Improving a minibinder against indolepyruvate oxidoreductase, one trial at a time

The surface covered here belongs to indolepyruvate oxidoreductase from Fervidicoccus, an enzyme that acts on keto acids derived from aromatic amino acids. It offers the binder three things: an exposed strand whose backbone can pair with a strand of the binder, a neighboring helix with charged residues, and a loop that mixes aromatic, polar and greasy side chains. The sequence shown may be only one domain of the protein. The structures and binding effects below are all a prediction model's plausible guesses; nothing has been measured.

Target sequence: MQKKINILISSVGGQGGLSLSRMIAEASAIKGYRITTGEILGMAQRFGSVLSFVRIGINEEVYSPIFSKGEADYLLCLELFECVRSLSYLKFGGWVITSTEVKPPISASLEGKKQVEKVPSYLEAIRKHSEGNLISIEPKLVKEVVGTLRAINATVLGAFIMLSGVFDDDAALEGIRKVLKSERAIEISKKAYNLGKSIAEKAMPIHADNKS

Starting binder sequence: DEESIFELPKGDRVIEPRIRITSIERDDGQLRVNQFVRIYVHTPDGVTLLSQMRLRLISPDDRERLSDDDRDRLAEQVAEAVAPELKRVLRRQ

Computed backbone of the complex, before any changes:
């Protein structure tokens, strides 16, 4: 297990990126890890962009959540265009987990349909930069299985846990419970979390090799 | 409230970080500290907010009061956060 884990969460305001950061922080705290988080709210806030930096110390002190470009072990994205904008933070060999949802700024609403048509090119850019270390989550599948897109941050969490193994299901689910207020939201997020684990399990190359 | 810790002269610009601890809590044997940092630039034309950051530290701790070590950790957290954010923001200008 790495002694320090650097996670960048990239989203648009209202998508639950801050909640995802808190879920990871609470789950890590339950495991007795040291944790720092930071949100940058300056000029990026004016365009709806939200970056959350999370640093986990396993048997190691962590003081600042902020890390340099090229140092993220994981890039977790709730919005696909913001994911592309954040690629410079991903370290060599790092992983991207992203929703394929796109949300243009209000000033670009007339071009919202054009943004959807760019989804394949955005995914290709991410795949090239990450050298194939990419798990994508389709919002349509989340809505079909879970009944809402509001819990897609928990789907990203589930994929992250399956991929990284940083903490177990009990810690992750308790992290969700500590952040969410209602039992209904918790139950919905548990479904979303399990979907995320399933998506990640199917995407991992070792799973495909075992079939032979 | 907010206190200035750093001034970094850069030509006609003065950089002023202001830091406020917004909460210190103990929960389940853990120390939880939240801070808010605003970074301003002063130019002859006025004062502009460059960036804002919310910082959280969660550490195993069951002490009742902040120690000198805890205060040192908070200061280090702020210093380590401000320097790279200044680099990032100033590169954009």
């Amino acid at each position: 297990m790495q002694k320090k884990i650097n996670i960048l969460i990239s989203s648009v305001g209202g998508q639950g990126g801050l909640s995802l950061s808190r879920m990871i922080a609470e789950a890590s705290a339950i495991k007795g890890y040291r944790i720092t988080t930071g949100e940058i709210l300056g000029m990026a806030q004016r365009f709806g962009s939200v970056l959350s930096f999370v640093r986990i110390g396993i048997n190691e002190e962590v003081y600042s959540p902020i890390f340099s470009k090229g140092e993220a072990d994981y890039l977790l994205c709730l919005e696909l265009f913001e994911c592309v904008r954040s690629l410079s933070y991903l370290k060599f060999g790092g992983w991207v987990i992203t929703s394929t949802e796109v949300k243009p700024p209000i000033s670009a609403s007339l071009e919202g349909k054009k943004q959807v048509e760019k989804v394949p090119s955005y995914l290709e850019a991410i795949r090239k930069h990450s050298e194939g270390n990419l798990i994508s989550i389709e919002p349509k599948l989340v809505k079909e299985v879970v009944g809402t897109l509001r819990a897609i941050n928990a789907t990203v969490l589930g994929a992250f846990i399956m991929l990284s193994g940083v903490f177990d299901d009990d810690a992750a689910l308790e992290g969700i419970r500590k952040v969410l207020k209602s039992e209904r939201a918790i139950e919905i997020s548990k479904k979303a979390y399990n979907l995320g684990k399933s998506i990640a399990e199917k995407a991992m190359p070792i799973h495909a090799d075992n079939k032979s | 409230d907010e206190e200035s810790i750093f001034e970094l002269p850069k030509g006609d610009r003065v950089i002023e970080p202001r830091i406020r601890i917004t909460s210190i809590e103990r929960d389940d044997g853990q120390l939880r500290v939240n801070q808010f940092v605003r970074i301003y630039v002063h130019t002859p034309d006025g004062v502009t907010l460059l960036s804002q950051m919310r910082l959280r530290l969660i550490s195993p701790d069951d002490r009742e009061r902040l120690s000198d070590d805890d205060r040192d950790r908070l200061a280090e957290q702020v210093a380590e956060a401000v320097a790279p954010e200044l680099k990032r923001v100033l590169r954009r200008q």

The target's strand runs from Arg34 to Leu41, its helix supplies Glu26 and Ala29, and its loop spans Glu61 to Ser68. The binder, a minibinder of 93 residues, lays its fourth strand (roughly Leu50 to Pro60) along the target strand, pairing backbone to backbone at Ile35, Thr37, Glu39 and Leu41. Its third strand reaches the helix, where binder Arg32 forms a salt bridge with target Glu26. Its long helix, from about Arg73 onward, lies over the loop. Each trial below changes the best design so far, called the reference, and is compared with it.

Trial 1. The mutations are L50V + P60E, at opposite ends of the binder's fourth strand. Leu50 only grazes target Met43, while Pro60 rests against target Arg34. Where L50V + P60E is made, this binder's affinity is predicted to slip. The model no longer places either new residue with confidence, so there are no new contacts to read. Glu60 might have been expected to attract Arg34 by charge, but that doesn't rescue the pair, and the trial can't say which mutation does the harm. The reference is unchanged.

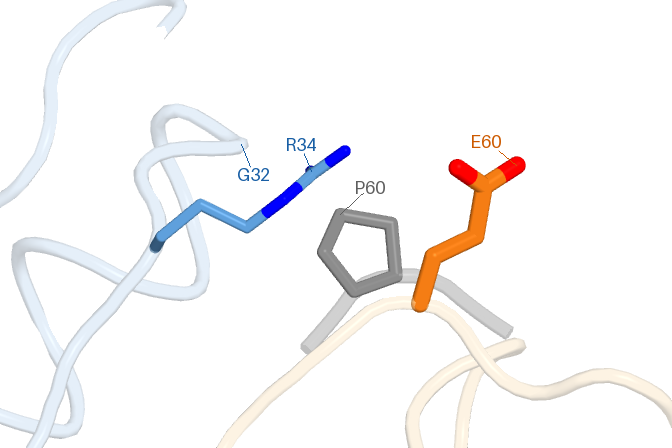
Close-up of P60E with target residues Gly32 and Arg34; the old side chain is gray, the new one orange and the target's residues blue. Each close-up shows one of several predicted models, with close polar atoms joined by dashes; the text follows the consensus of the predictions, so the two can differ.

Trial 2. The mutation is Q52L, in the middle of the fourth strand. Gln52 pairs with target Leu41 through the backbone and also lays its side chain against it. If Q52L is made, the binder is predicted to bind the target about equally well. Leu52 keeps both contacts, and nearby Met53 now touches target Ile66, while Glu80 and Pro84 on the helix lose their contacts with the loop. A likely reason for the small effect is that backbone pairing doesn't depend on which side chain is present. The reference stays as it was.

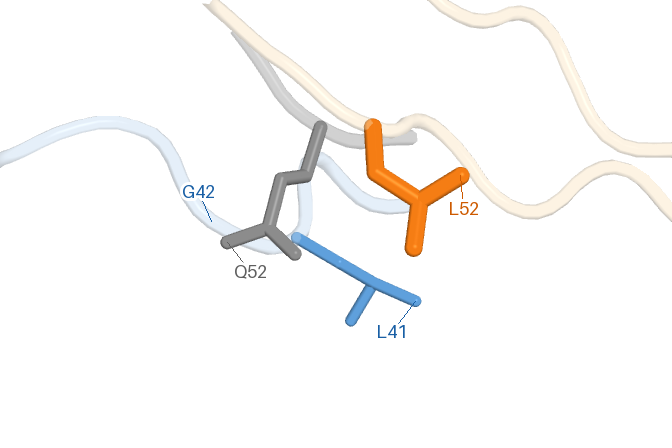
Close-up of Q52L with target residues Leu41 and Gly42.

Trial 3. The mutation is L55F, on the fourth strand where it passes the target's loop. Leu55 makes only slight contact with target Thr37, Gly38 and Pro65. Swapping in L55F is expected to leave the binder about as good a binder of the target. Phe55 does settle against Gly38, Pro65 and Ile66, as a larger aromatic side chain can, but Glu80 and Pro84 again lose their loop contacts. The gain and the losses may offset each other. The reference doesn't change.

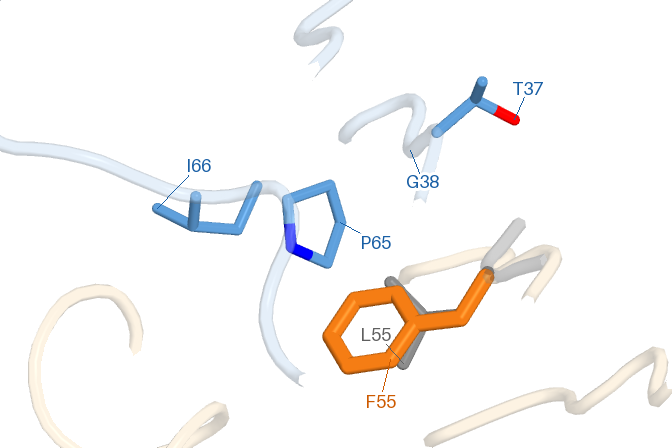
Close-up of L55F with target residues Thr37, Gly38, Pro65 and Ile66.

Trial 4. The mutation is L50M, at the start of the fourth strand, where Leu50 lightly touches target Met43. Where L50M is made, this binder's affinity is predicted to be roughly preserved. Met50 touches Met43 just as lightly. Both side chains are greasy and similar in size, which fits a near-neutral result, although several helix contacts with the loop disappear without a clear cost. The reference is kept.

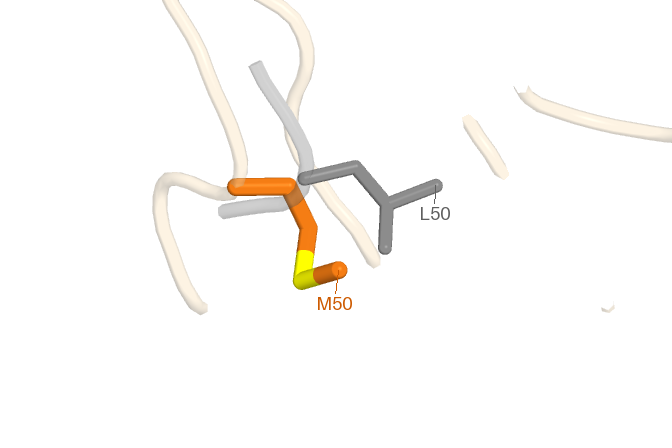
Close-up of L50M, with no target residue close enough to be drawn.

Trial 5. The mutations are P17I + A81R. Pro17 sits on the binder's second strand, away from the target, and Ala81 sits on the helix, just brushing target Ser64 and Ile66. If P17I + A81R is made, the binder is predicted to bind the target far better. The whole binder shifts on the surface. Arg81 now hydrogen-bonds to target Tyr63 and lies against its ring, and Glu85 forms a salt bridge with target Arg55. A long, charged side chain can reach a tyrosine that alanine can't, which plausibly helps. Ile17 still makes no steady contact, but its share of the effect isn't isolated. Both mutations are carried forward in the new reference.

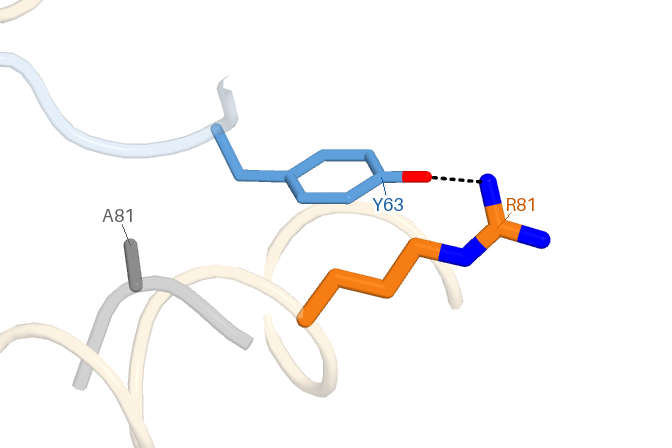
Close-up of A81R with target residue Tyr63, the old binder laid onto the new pose.

Trial 6. L55F returns, now on the shifted reference, where Leu55 rests against target Pro65. Swapping in L55F is predicted to leave the binder a stronger binder of the target. Phe55 covers Gly38, Pro65 and Ile66. Beside it, the backbone of Arg56 gains a hydrogen bond to target Thr36, and Leu57 moves from Thr36 to Tyr63, while Asp28 loses its salt bridge with target Lys178. The broader aromatic face probably suits this greasy patch, and the same mutation's neutral result in trial 3 suggests that the surrounding pose matters too. L55F joins P17I and A81R in the reference.

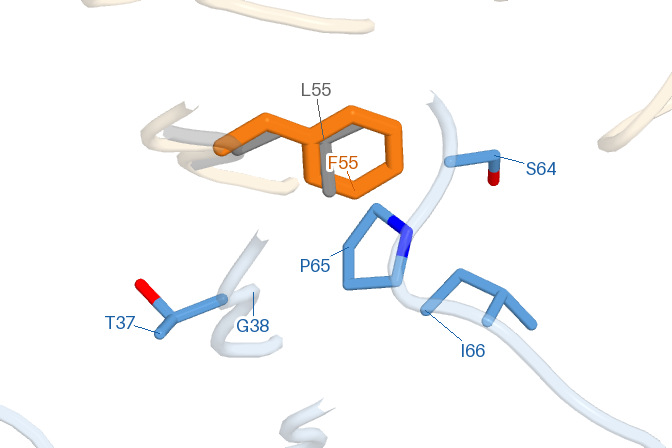
Close-up of L55F with target residues Thr37, Gly38, Ser64, Pro65 and Ile66.

Trial 7. The mutations are R56H + R92K. Arg56, on the fourth strand, bonds through its backbone to target Thr36 and Thr37 and sits near the like charge of target Arg22. Arg92, near the end of the helix, holds a salt bridge with target Glu71. Where R56H + R92K is made, this binder's affinity is predicted to slip badly. His56 keeps only the Thr37 pairing, Lys92 finds no steady partner although it keeps the positive charge, and Arg81 and Val82 come away from Tyr63. Easing the crowding of charge near Arg22 evidently isn't enough to help. The two mutations can't be separated here, and the reference stays.

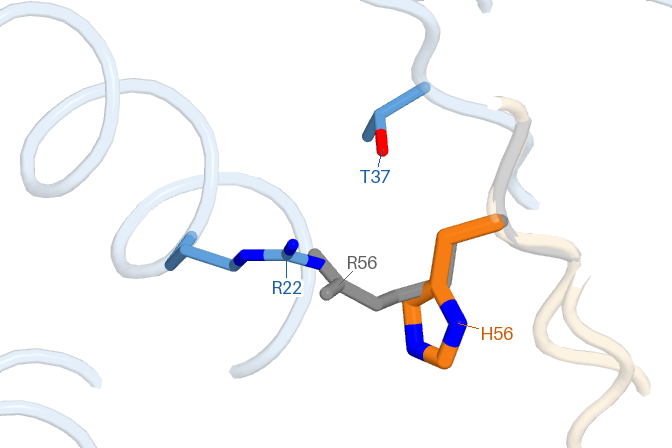
Close-up of R56H with target residues Arg22 and Thr37.

Trial 8. The mutation is P60S, at the end of the fourth strand, where Pro60 now rests against target Gly32 and Arg34. If P60S is made, the binder is predicted to bind the target much worse. Ser60 hydrogen-bonds to the backbone of Gly32 but gives up the packing. Nearby, Arg56 loses its backbone bond to Thr36, and Glu85 loses its bond to the backbone of Tyr63. A small polar side chain probably can't replace the greasy surface of proline. The reference is unchanged.

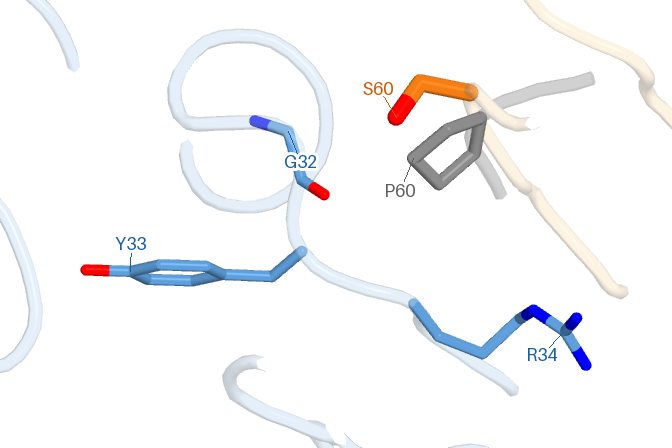
Close-up of P60S with target residues Gly32, Tyr33 and Arg34.

Trial 9. The mutations are L57P + V82A. Leu57 on the fourth strand and Val82 on the helix both lie against target Tyr63, and Val82 also touches Ser64. Swapping in L57P + V82A is predicted to leave the binder a far weaker binder of the target. Neither new residue is placed with confidence. Proline is usually a poor fit inside a strand because its backbone has no hydrogen to share, which makes L57P a suspect, but this pair doesn't prove it. The reference stays.

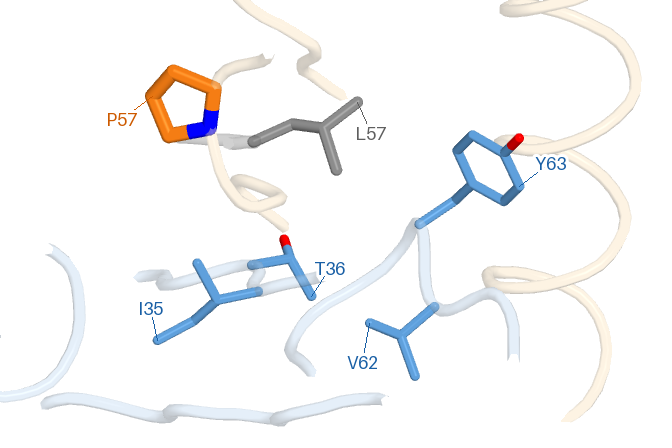
Close-up of L57P with target residues Ile35, Thr36, Val62 and Tyr63, the variant laid onto the earlier design's pose.

Trial 10. The mutations are F36L + V82A. Phe36, on the third strand, lies against target Leu41, and Val82 covers Tyr63 and Ser64. Where F36L + V82A is made, this binder's affinity is predicted to hold about steady. Leu36 only skims Leu41, and Ala82 keeps Tyr63 but lets go of Ser64, which Glu85 now touches instead. That replacement contact may soften the loss of side-chain bulk. The reference is kept.

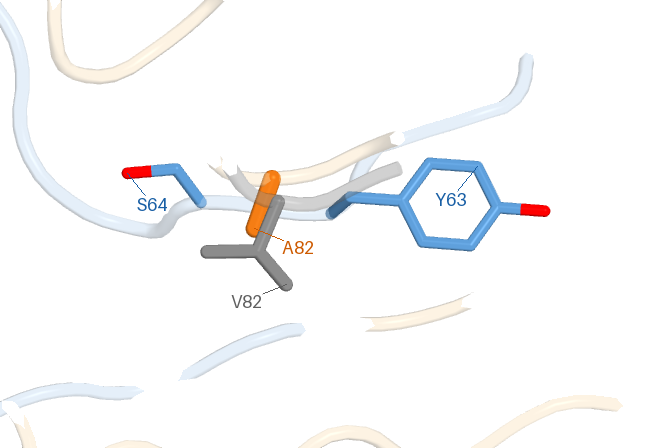
Close-up of V82A with target residues Tyr63 and Ser64.

Trial 11. The mutations are F36L + S59L. Phe36 lies against target Leu41, and Ser59, late in the fourth strand, lies against target Arg34. If F36L + S59L is made, the binder is predicted to bind the target far worse. Leu59 still covers Arg34, but Leu36 has no steady contact, and the pose shifts so that Arg81 and Val82 leave Tyr63 while Arg73, Leu74 and Gln77 take it up. The contact with Tyr63 is therefore exchanged rather than lost, and the contacts don't show which mutation drives the change. The reference doesn't move.

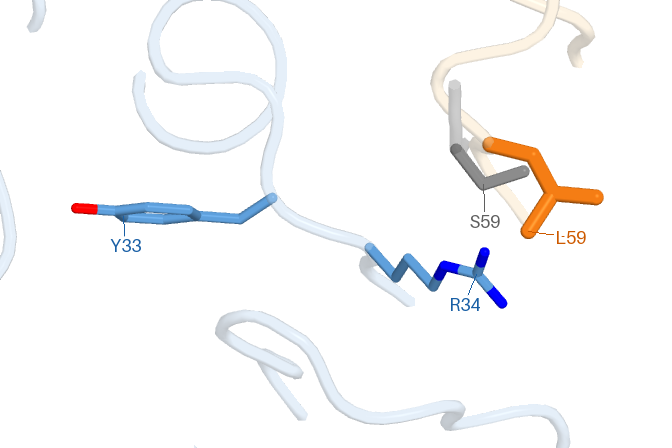
Close-up of S59L with target residues Tyr33 and Arg34.

Trial 12. The mutation is L57P alone, removing the leucine that lies against target Tyr63. Swapping in L57P is predicted to leave the binder a far weaker binder of the target. Once more the model can't place the new residue confidently. With no partner mutation to share the blame, the cost belongs to proline here, probably because it disturbs the strand as well as removing leucine's greasy side chain. The reference stays.

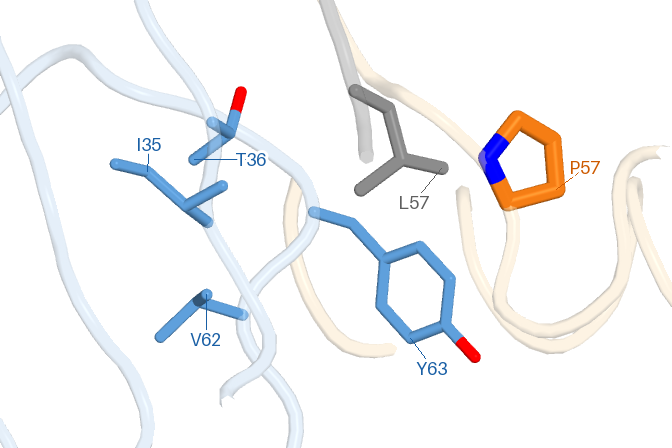
Close-up of L57P with target residues Ile35, Thr36, Val62 and Tyr63, the variant laid onto the earlier design's pose.

Trial 13. The mutation is I58V, on the fourth strand. Ile58 pairs with target Ile35 through the backbone and also packs its side chain there. Where I58V is made, this binder's affinity is predicted to slip severely. Valine is only slightly smaller and just as greasy, yet its position becomes uncertain. Lost bulk may contribute, but the contacts don't explain so large a drop. The reference is unchanged.

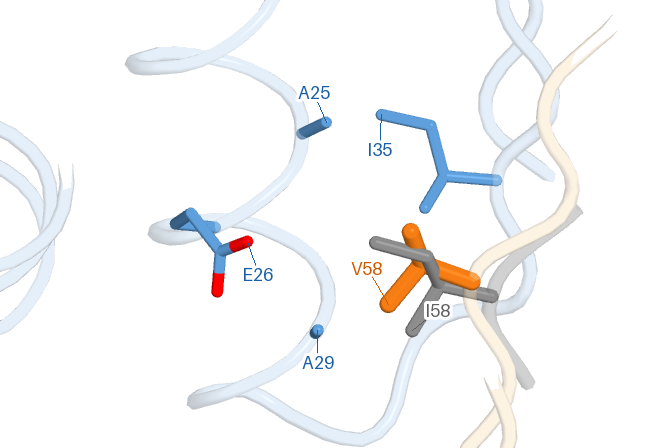
Close-up of I58V with target residues Ala25, Glu26, Ala29 and Ile35.

Trial 14. The mutation is F36L by itself, at the third-strand residue that lies against target Leu41. If F36L is made, the binder is predicted to bind the target far worse. Leu36 just skims Leu41, and the pose shifts: Leu57 and Arg81 leave Tyr63, and Arg56 loses its backbone bond to Thr36, though Asp28 regains its salt bridge with Lys178. Leucine offers less surface than an aromatic ring, but trial 10 held steady with this same mutation, and the contacts don't settle why. The reference stays.

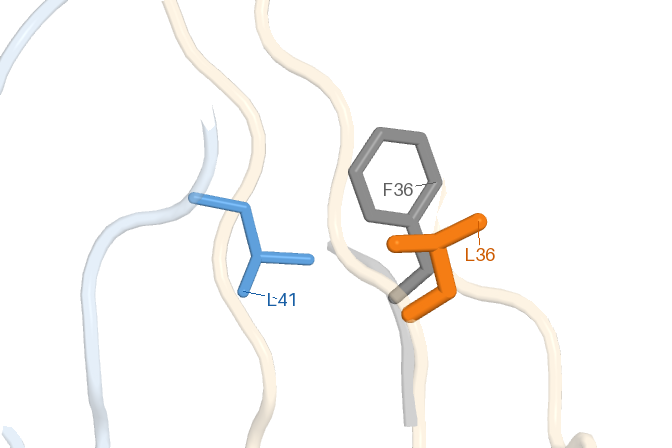
Close-up of F36L with target residue Leu41.

Trial 15. The mutations are Q52L + R56H. Gln52 pairs through its backbone with target Leu41, and Arg56 bonds through its backbone to Thr36 and Thr37, close to Arg22. Swapping in Q52L + R56H is predicted to leave the binder a far weaker binder of the target. Leu52 adds packing on Leu41, yet His56 loses the bond to Thr36, Phe36 leaves Leu41, and Leu57 leaves Tyr63. Q52L was nearly neutral in the starting design, so suspicion leans toward R56H, without proof. The reference is kept.

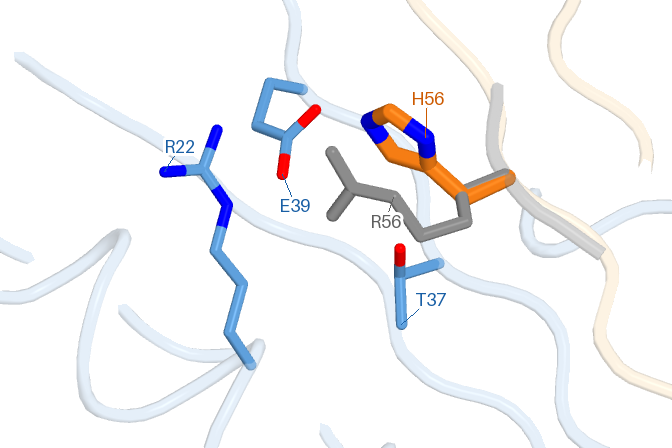
Close-up of R56H with target residues Arg22, Thr37 and Glu39.

Trial 16. The mutations are R56H + L57P, neighbors on the fourth strand. Arg56 makes its backbone bonds to Thr36 and Thr37, and Leu57 covers Tyr63. Where R56H + L57P is made, this binder's affinity is predicted to fall steeply. Neither residue is confidently placed. L57P alone already costs this much in trial 12, so the pair adds little about R56H. The reference stands.

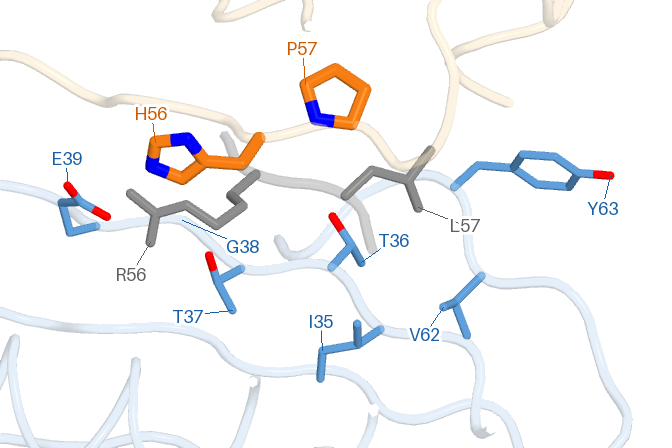
Close-up of R56H + L57P with target residues Ile35, Thr36, Thr37, Gly38, Glu39, Val62 and Tyr63.

The best design overall is therefore the starting binder with P17I + A81R + L55F, predicted to bind far better than the start.

Final binder sequence: DEESIFELPKGDRVIEIRIRITSIERDDGQLRVNQFVRIYVHTPDGVTLLSQMRFRLISPDDRERLSDDDRDRLAEQVAERVAPELKRVLRRQ

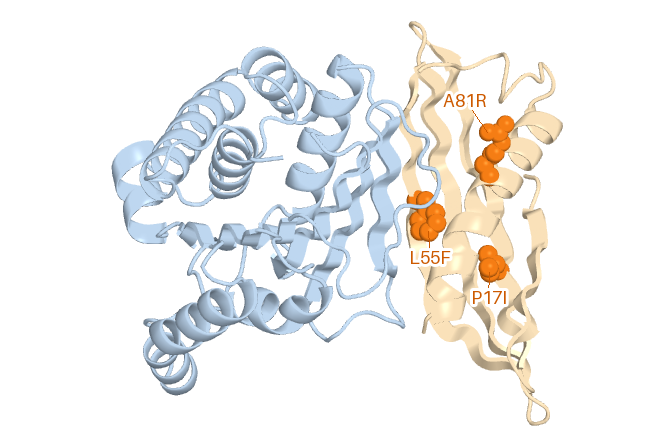
The whole final complex, with the target pale blue, the binder pale orange and the side chains that differ from the start shown as orange spheres.

What this target wants from a binder, as far as the predictions go, is a well-kept strand beside its own strand from Arg34 to Leu41, and a helix that grips Tyr63. On the binder's fourth strand, the predictions favor a broad aromatic at position 55, over Gly38, Pro65 and Ile66, once the pose allows it. They favor leucine at 57 against Tyr63, isoleucine at 58 against Ile35, and proline at 60 against Gly32 and Arg34. Position 52 tolerates glutamine or leucine in the starting design, and position 50 accepts leucine or methionine there.

On the helix, a long positive side chain at 81 is favored: in the final model Arg81 bonds to Tyr63 and forms a salt bridge with Glu61, though its benefit was seen only together with P17I. Val82 adds greasy contact with Tyr63, and alanine may serve there, judging from one paired trial. Arg92 faces Glu71, where lysine loses the contact, but its cost was never isolated.

What to avoid is proline at 57, the clearest warning of all, and trimming Ile58 or swapping Pro60 for serine. Histidine at 56 appears only in losing pairs, so keeping arginine is the cautious choice. Phenylalanine at 36 is also safer than leucine, which fails alone but holds steady beside V82A.